A protein surface that mixes small aliphatic groups, aromatic rings and charged side chains poses an awkward problem for a binder, which must cover the nonpolar parts without leaving buried polar groups unpartnered. The site considered here, on an NAD-binding protein from Nocardia, is such a surface, formed mostly by helices with a contribution from a loop. The binder is a nanobody. All structures and outcomes are computed, and no measurement of affinity supports them.

The target sequence, possibly a single domain of the protein, is: MDAAPTVKIAVNYLILHALQALSESITLLQHAELDAGRFVEMINDSIFPGPVYGGYGNAIATSTFTPPGFTTTLGLKDLRLALSAADDLGTHLPTGPVLHDVFATAVEQIGAELDWASVAEVTRQRSTGRPR

The starting nanobody is: QVQLQESGGGLVQPGGSLRLSCAASGSISDMDTMGWYRQAPGKQREPVAISIYVAIKWYAEPVKGRFTISRDNAQNKVYLQMNSLKPEDTAVYYCWLERFSTQEESWGQGTQVTVSS

Structure prediction before any mutation:
Amino acid sequence: MDAAPTVKIAVNYLILHALQALSESITLLQHAELDAGRFVEMINDSIFPGPVYGGYGNAIATSTFTPPGFTTTLGLKDLRLALSAADDLGTHLPTGPVLHDVFATAVEQIGAELDWASVAEVTRQRSTGRPR
Amino acid sequence: QVQLQESGGGLVQPGGSLRLSCAASGSISDMDTMGWYRQAPGKQREPVAISIYVAIKWYAEPVKGRFTISRDNAQNKVYLQMNSLKPEDTAVYYCWLERFSTQEESWGQGTQVTVSS
């Protein structure tokens, strides 16, 4: 297997994690009635600059998932490539199964053809109710 | 499907330099992956330099420090600067693109690079 395809799989695995991390952080803030858009701006202006946290952060904060730049179906495919590569190379990916659960749910229940940032809706659906 | 056209190949002496250019027929996004592969006679095509998204660059071990990939998305081009060329670099060099949104691959026709005294 070429090293270049393995590096690309690893980069995409990082993006998959960023999507879920943003989903959880933004959902946490929204349940605390704090401004998610300002949060995304603050982290983009400081320790997480760039198109992944800034761009997907904004998409999640505004629930803007159309048109897709990359679909949830393709995201699940890329995640499965990472899991397969890990098995072939003998590496353990502790968070891989967690990501698979949320992305598989997004394909089945949120929208297979929405942007892969729509995985945030799985976290939102599983985060029931207002704080007591 | 994007059409890719390489140029800049040729014959050069060991230690010399060449700059390969690849023009794409359509828009290239910062999230698209582009690069250069090469194939020597009787060998499998192998990756040489890959721009994973616009910011992340990977180089095969034999070319590290000698080759530099760069992109000009405004002009829909990718380049390979090849310095300190060796006879082992003799191959047909292919431009390659993988579209982020569709994962479709496109390949150029190839350009011959020959490093010989």

Residues are numbered sequentially along each chain, not by an antibody scheme. In the starting model, the binder's CDR2 residues Ile52, Tyr53, Ile56 and Trp58 lie along the target's N-terminal helix, between Ala3 and Ile15, and its framework Pro47 rests on Asp2 and Ala4. From CDR3, Glu98 forms a salt bridge with the target's Lys8, Phe100 meets Phe70 and Trp116, and Gln103 touches Phe70 and hydrogen bonds to Lys77 and Asp78. Each trial makes one mutation in the best design so far and is judged against that design.

The first trial makes T33D in CDR1, and predicted affinity rises. The binder's Thr33 only grazes the target's Lys8, whereas Asp33 packs against it and forms a salt bridge. A carboxylate complements the lysine's positive charge as a hydroxyl cannot, which probably explains the gain. Elsewhere, the binder's Gln103 gives up its hydrogen bond to Lys77 and settles on Leu74. T33D is carried forward.

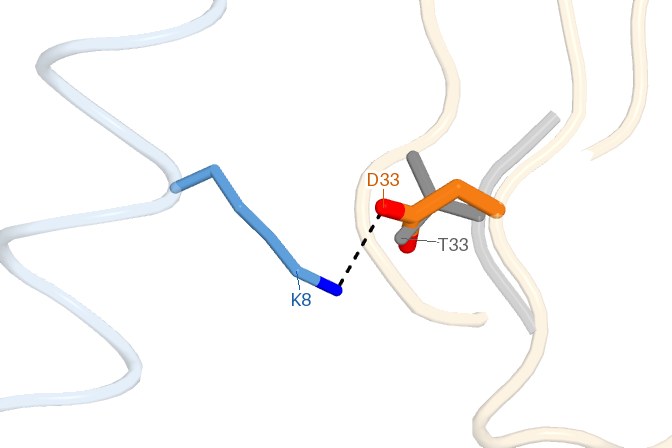
The T33D mutation beside the target's Lys8, with the old side chain in gray, the new one in orange and the target in blue. Here and below, any dashes link polar atoms that lie close in one sampled model; the text follows the consensus of the predictions, so the two can differ.

With Y53E in CDR2, predicted affinity falls steeply. Tyr53 lies across the target's Lys8, Val11 and Ile15 while hydrogen bonding to Lys8 and Asn12, so it serves both the nonpolar and the polar parts of the helix. The glutamate variant cannot be placed on the target with confidence. Although a lysine is nearby, a charged side chain is presumably a poor replacement for a ring that covers valine and isoleucine. Tyr53 stays.

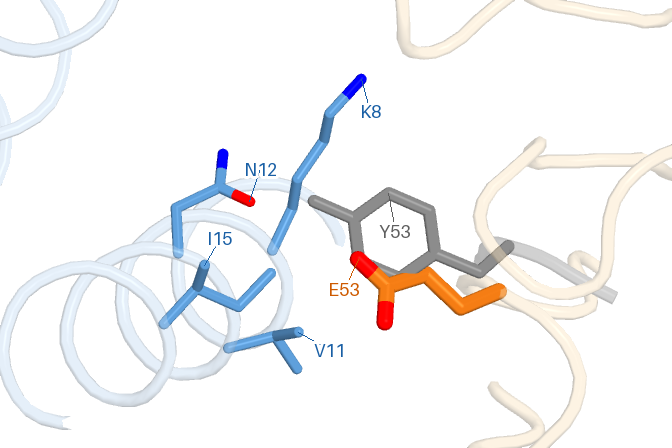
Position 53 in the Y53E trial, with the target's Lys8, Val11, Asn12 and Ile15.

The next trial, W58V in CDR2, gives a design that is superior by the score. Trp58 rests on the target's Ala3, Ala4 and Val7. The much smaller valine keeps these contacts and also reaches Met1, while the binder's Ile52 gains contact with Ala4. The indole therefore seems unnecessary against such small side chains, and removing it may let the start of the helix sit more snugly. Val58 joins Asp33 in the best design so far.

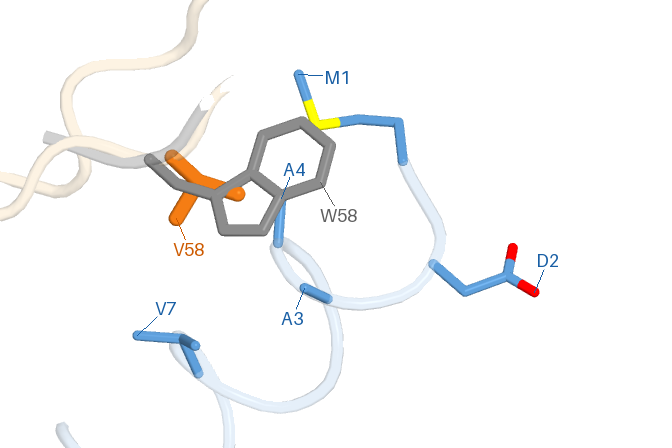
The W58V mutation near the target's Met1, Asp2, Ala3, Ala4 and Val7.

F100W, in CDR3, makes the nanobody much less likely to bind, by the model. Both rings pack on the target's Phe70 and Trp116, so the local partners do not account for the difference. Farther away, the binder's Tyr53 loses its hydrogen bond to Lys8 and Gln103 leaves Leu74. One reading is that the larger indole fits only by shifting the rest of the binder. Phenylalanine is retained.

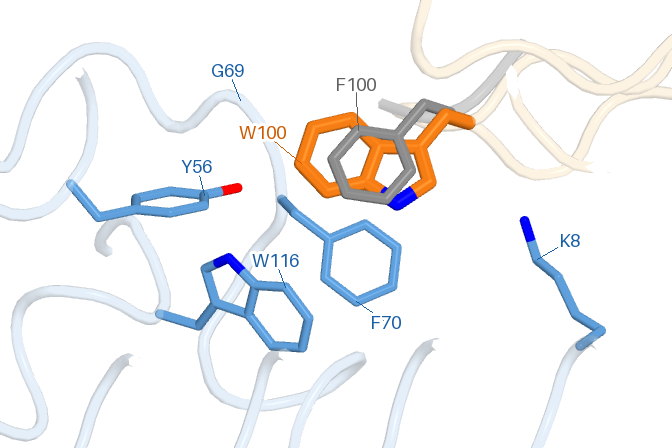
F100W among the target's Lys8, Tyr56, Gly69, Phe70 and Trp116.

When M31V is introduced into CDR1, predicted affinity decreases sharply. Met31 just brushes the target's Ile15, and valine has no persistent contact at all. The binder also loses the packing of Ile52 on Ala4 and the hydrogen bond from Tyr53 to Lys8. The direct loss looks too small for the effect, so methionine may help to hold the binding loops in shape in a way that a short, branched residue cannot. The mutation is dropped.

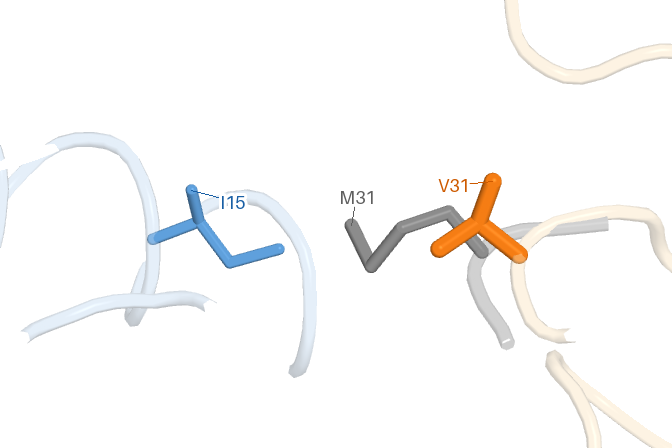
The M31V mutation and the target's Ile15.

I50E, at the base of CDR2, is far inferior by the score. Ile50 makes only glancing contact with the target's Met1, and glutamate makes equally marginal contact with Ala4, which explains little. A plausible cost is that of placing a carboxylate in nonpolar surroundings without a compensating partner. The design keeps Ile50.

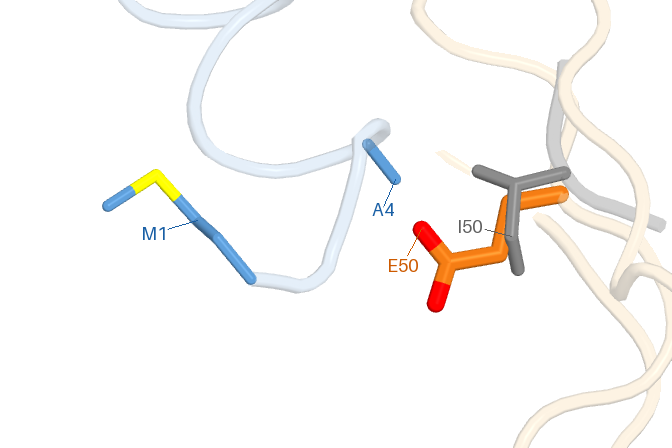
I50E shown with the target's Met1 and Ala4.

The trial of S101W in CDR3 brings a large fall in predicted affinity. Ser101 sits at the edge of contact with the target's Gly69 and Leu74, and with tryptophan in its place the model finds no reliable binding arrangement. Light contact need not mean spare room, and the indole may simply be too big to fit beside the target's loop. Serine remains.

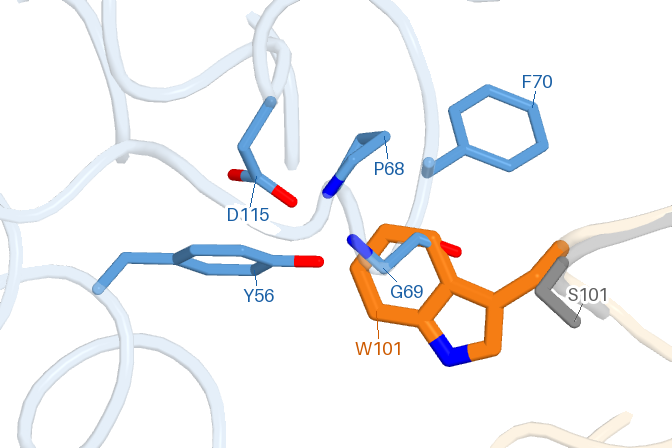
The S101W variant laid onto the earlier design's pose, near the target's Tyr56, Pro68, Gly69, Phe70 and Asp115.

After Y59Q in CDR2, predicted affinity is essentially unchanged. Tyr59 scarcely reaches the target's Met1, and glutamine makes no lasting contact. The position appears peripheral, since an aromatic ring can be exchanged for an amide with little consequence. With nothing gained, the mutation is not adopted.

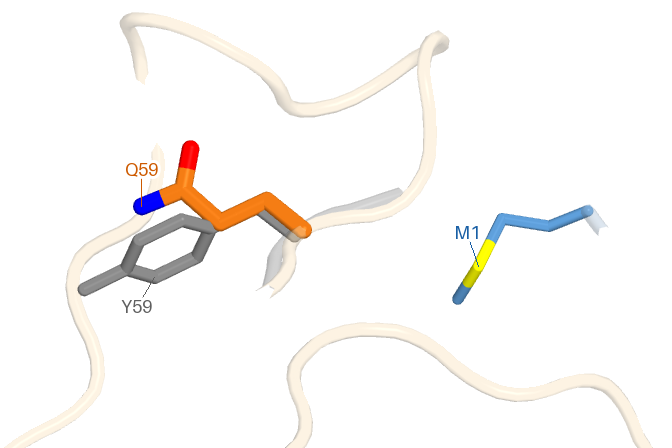
The Y59Q mutation and the target's Met1.

Shortening a CDR2 side chain through I56V increases predicted affinity. The binder's Ile56 packs on the target's Val11, whereas Val56 packs on Val7, one helical turn earlier. Valine keeps the branch at the beta carbon but has one carbon fewer, which may allow a better seat against the helix. The gain comes even though the binder's Ile52 leaves Ala4 and Tyr53 loses its hydrogen bond to Lys8, so neither contact seems essential. The best design so far now carries T33D, W58V and I56V.

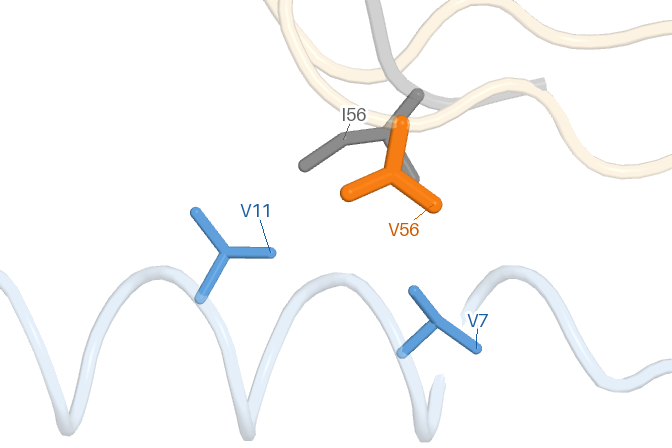
I56V beside the target's Val7 and Val11.

V56L, at the same position, leaves the design far less likely to bind, by the model. Leucine moves the contact from the target's Val7 back to Val11, and the binder's Ile52 regains Ala4. This resembles the arrangement with isoleucine, and the contacts alone do not explain so large a drop. Both larger residues do worse than valine, suggesting limited space, and leucine's branch farther from the backbone may add a mismatch of shape. Val56 is kept.

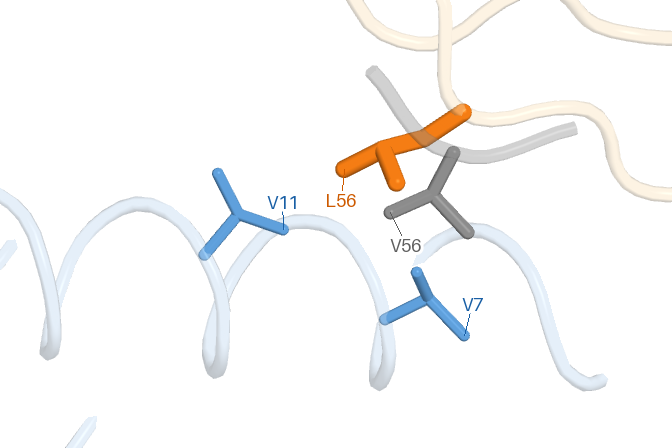
V56L beside the target's Val7 and Val11.

With S101L in CDR3, predicted affinity decreases greatly. The faint contacts of Ser101 with the target's Gly69 and Leu74 give way to a complex that cannot be modelled confidently. Leucine and tryptophan thus behave alike here, suggesting that the position needs a small side chain, a polar one, or both. Ser101 again stays.

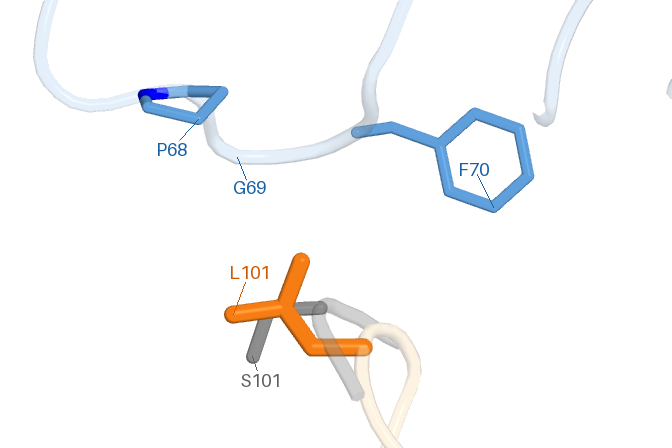
The S101L mutation near the target's Pro68, Gly69 and Phe70.

The isomeric exchange I52L in CDR2 proves markedly inferior by the score. Leucine packs on the target's Val7 and Lys8 just as isoleucine does, although the binder's Phe100 loses a contact with Gly69. Since size and hydrophobicity hardly change, the likely cause is the position of the branch, which could alter how the whole nanobody sits. Leucine is not adopted.

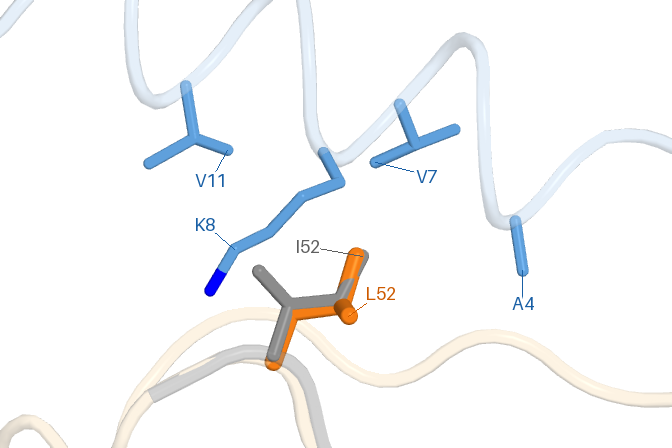
I52L with the target's Ala4, Val7, Lys8 and Val11.

Predicted affinity also falls a long way with I52A. Where the binder's Ile52 covers the target's Val7 and Lys8, the alanine variant yields no dependable pose. A lone methyl group probably leaves a gap in the middle of the CDR2 contact surface, and isoleucine is retained.

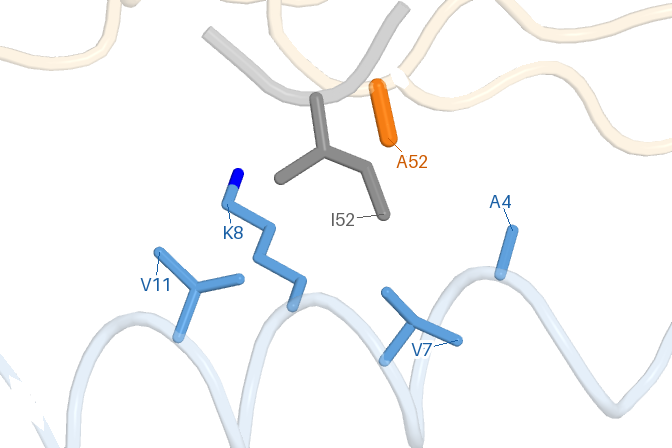
I52A with the target's Ala4, Val7, Lys8 and Val11.

The I52P variant is much less likely to bind, by the model. It too lacks a credible docking, so nothing can be seen to replace the packing of isoleucine on the target's Val7 and Lys8. Proline has less reach, removes a backbone hydrogen bond donor and restricts the chain, any of which could disturb CDR2. It is discarded.

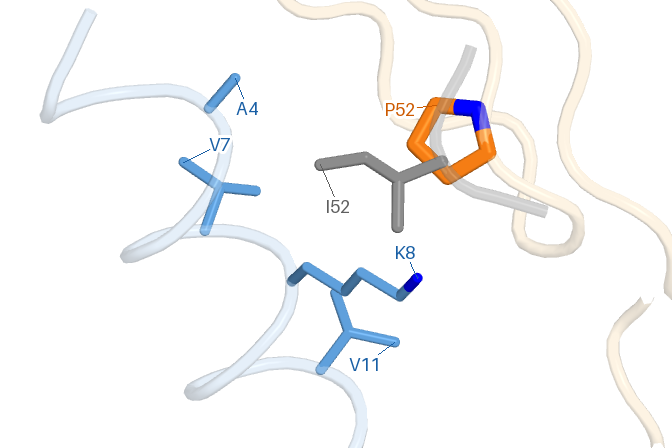
I52P with the target's Ala4, Val7, Lys8 and Val11.

For I52K, the decrease in predicted affinity is again large, and the placement of the nanobody is uncertain. Lysine would bring a positive charge to where isoleucine packs on the target's Val7 and Lys8, inviting both repulsion and a cost of desolvation. Charge cannot explain the neutral variants, however, and together they suggest a need for the particular shape of isoleucine, which stays.

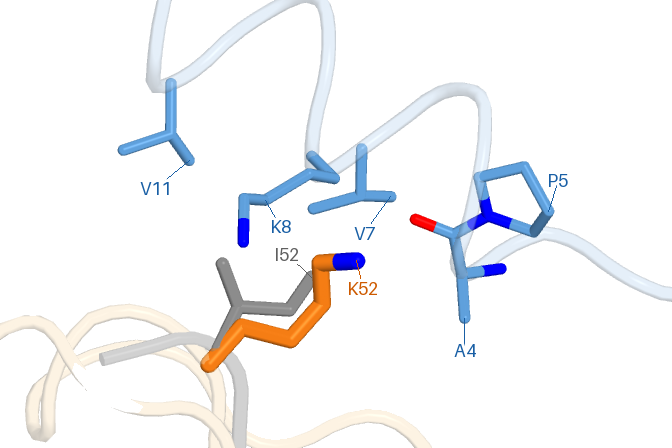
The I52K variant laid onto the earlier design's pose, near the target's Ala4, Pro5, Val7, Lys8 and Val11.

I50L in CDR2 leaves predicted affinity about level. At this stage Ile50 has no stable contact with the target, while leucine packs on Met1. The added contact brings no clear benefit, perhaps because a terminal residue tends to be mobile. Set beside I50E, this suggests that nonpolar character matters more here than exact shape. Ile50 is retained.

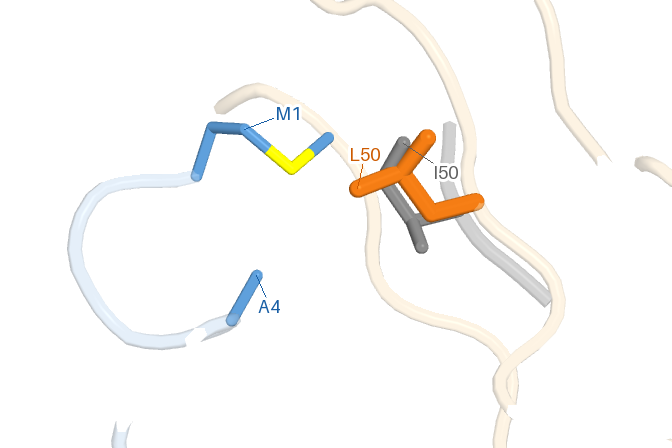
I50L shown with the target's Met1 and Ala4.

The best design overall combines T33D, W58V and I56V. It is far superior to the starting nanobody by the score, and its interface is predicted with confidence.

Its sequence is: QVQLQESGGGLVQPGGSLRLSCAASGSISDMDDMGWYRQAPGKQREPVAISIYVAVKVYAEPVKGRFTISRDNAQNKVYLQMNSLKPEDTAVYYCWLERFSTQEESWGQGTQVTVSS

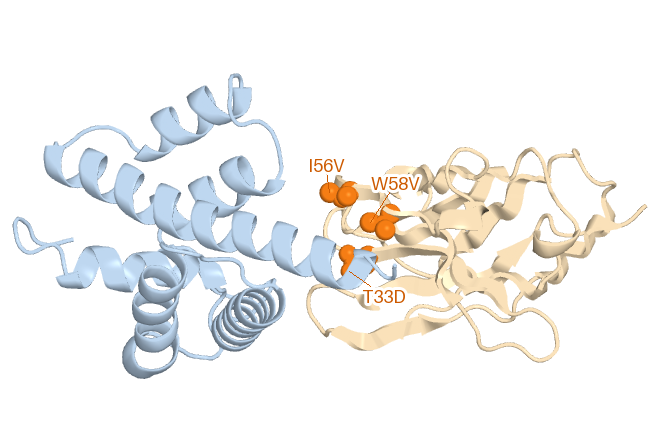
The final complex, with the target in pale blue, the binder in pale orange and the side chains that differ from the start as orange spheres.

On this target, the predictions favor a binder that fits closely along the N-terminal helix and pairs with its lysine. The binder's Asp33 supplies the carboxylate for the target's Lys8, Ile52 provides a branched aliphatic surface against Val7 and Lys8, and Tyr53 covers Lys8, Val11 and Ile15 while hydrogen bonding to Asn12. Compact valines are preferred at binder positions 56 and 58, which both meet the target's Val7, with Val58 also on Ala4. In CDR3, Phe100 suits the patch formed by the target's Gly69, Phe70 and Trp116, and Gln103 rests on Leu74, though no alternative to it is tested.

The predictions also favor keeping the binder's Met31 and Ser101 despite their light contacts, and an aliphatic residue at position 50, while position 59 tolerates glutamine. The changes to avoid are extra bulk at positions 56, 58, 100 and 101, glutamate at 50 or 53, and replacement of Ile52, even by a residue as similar as leucine.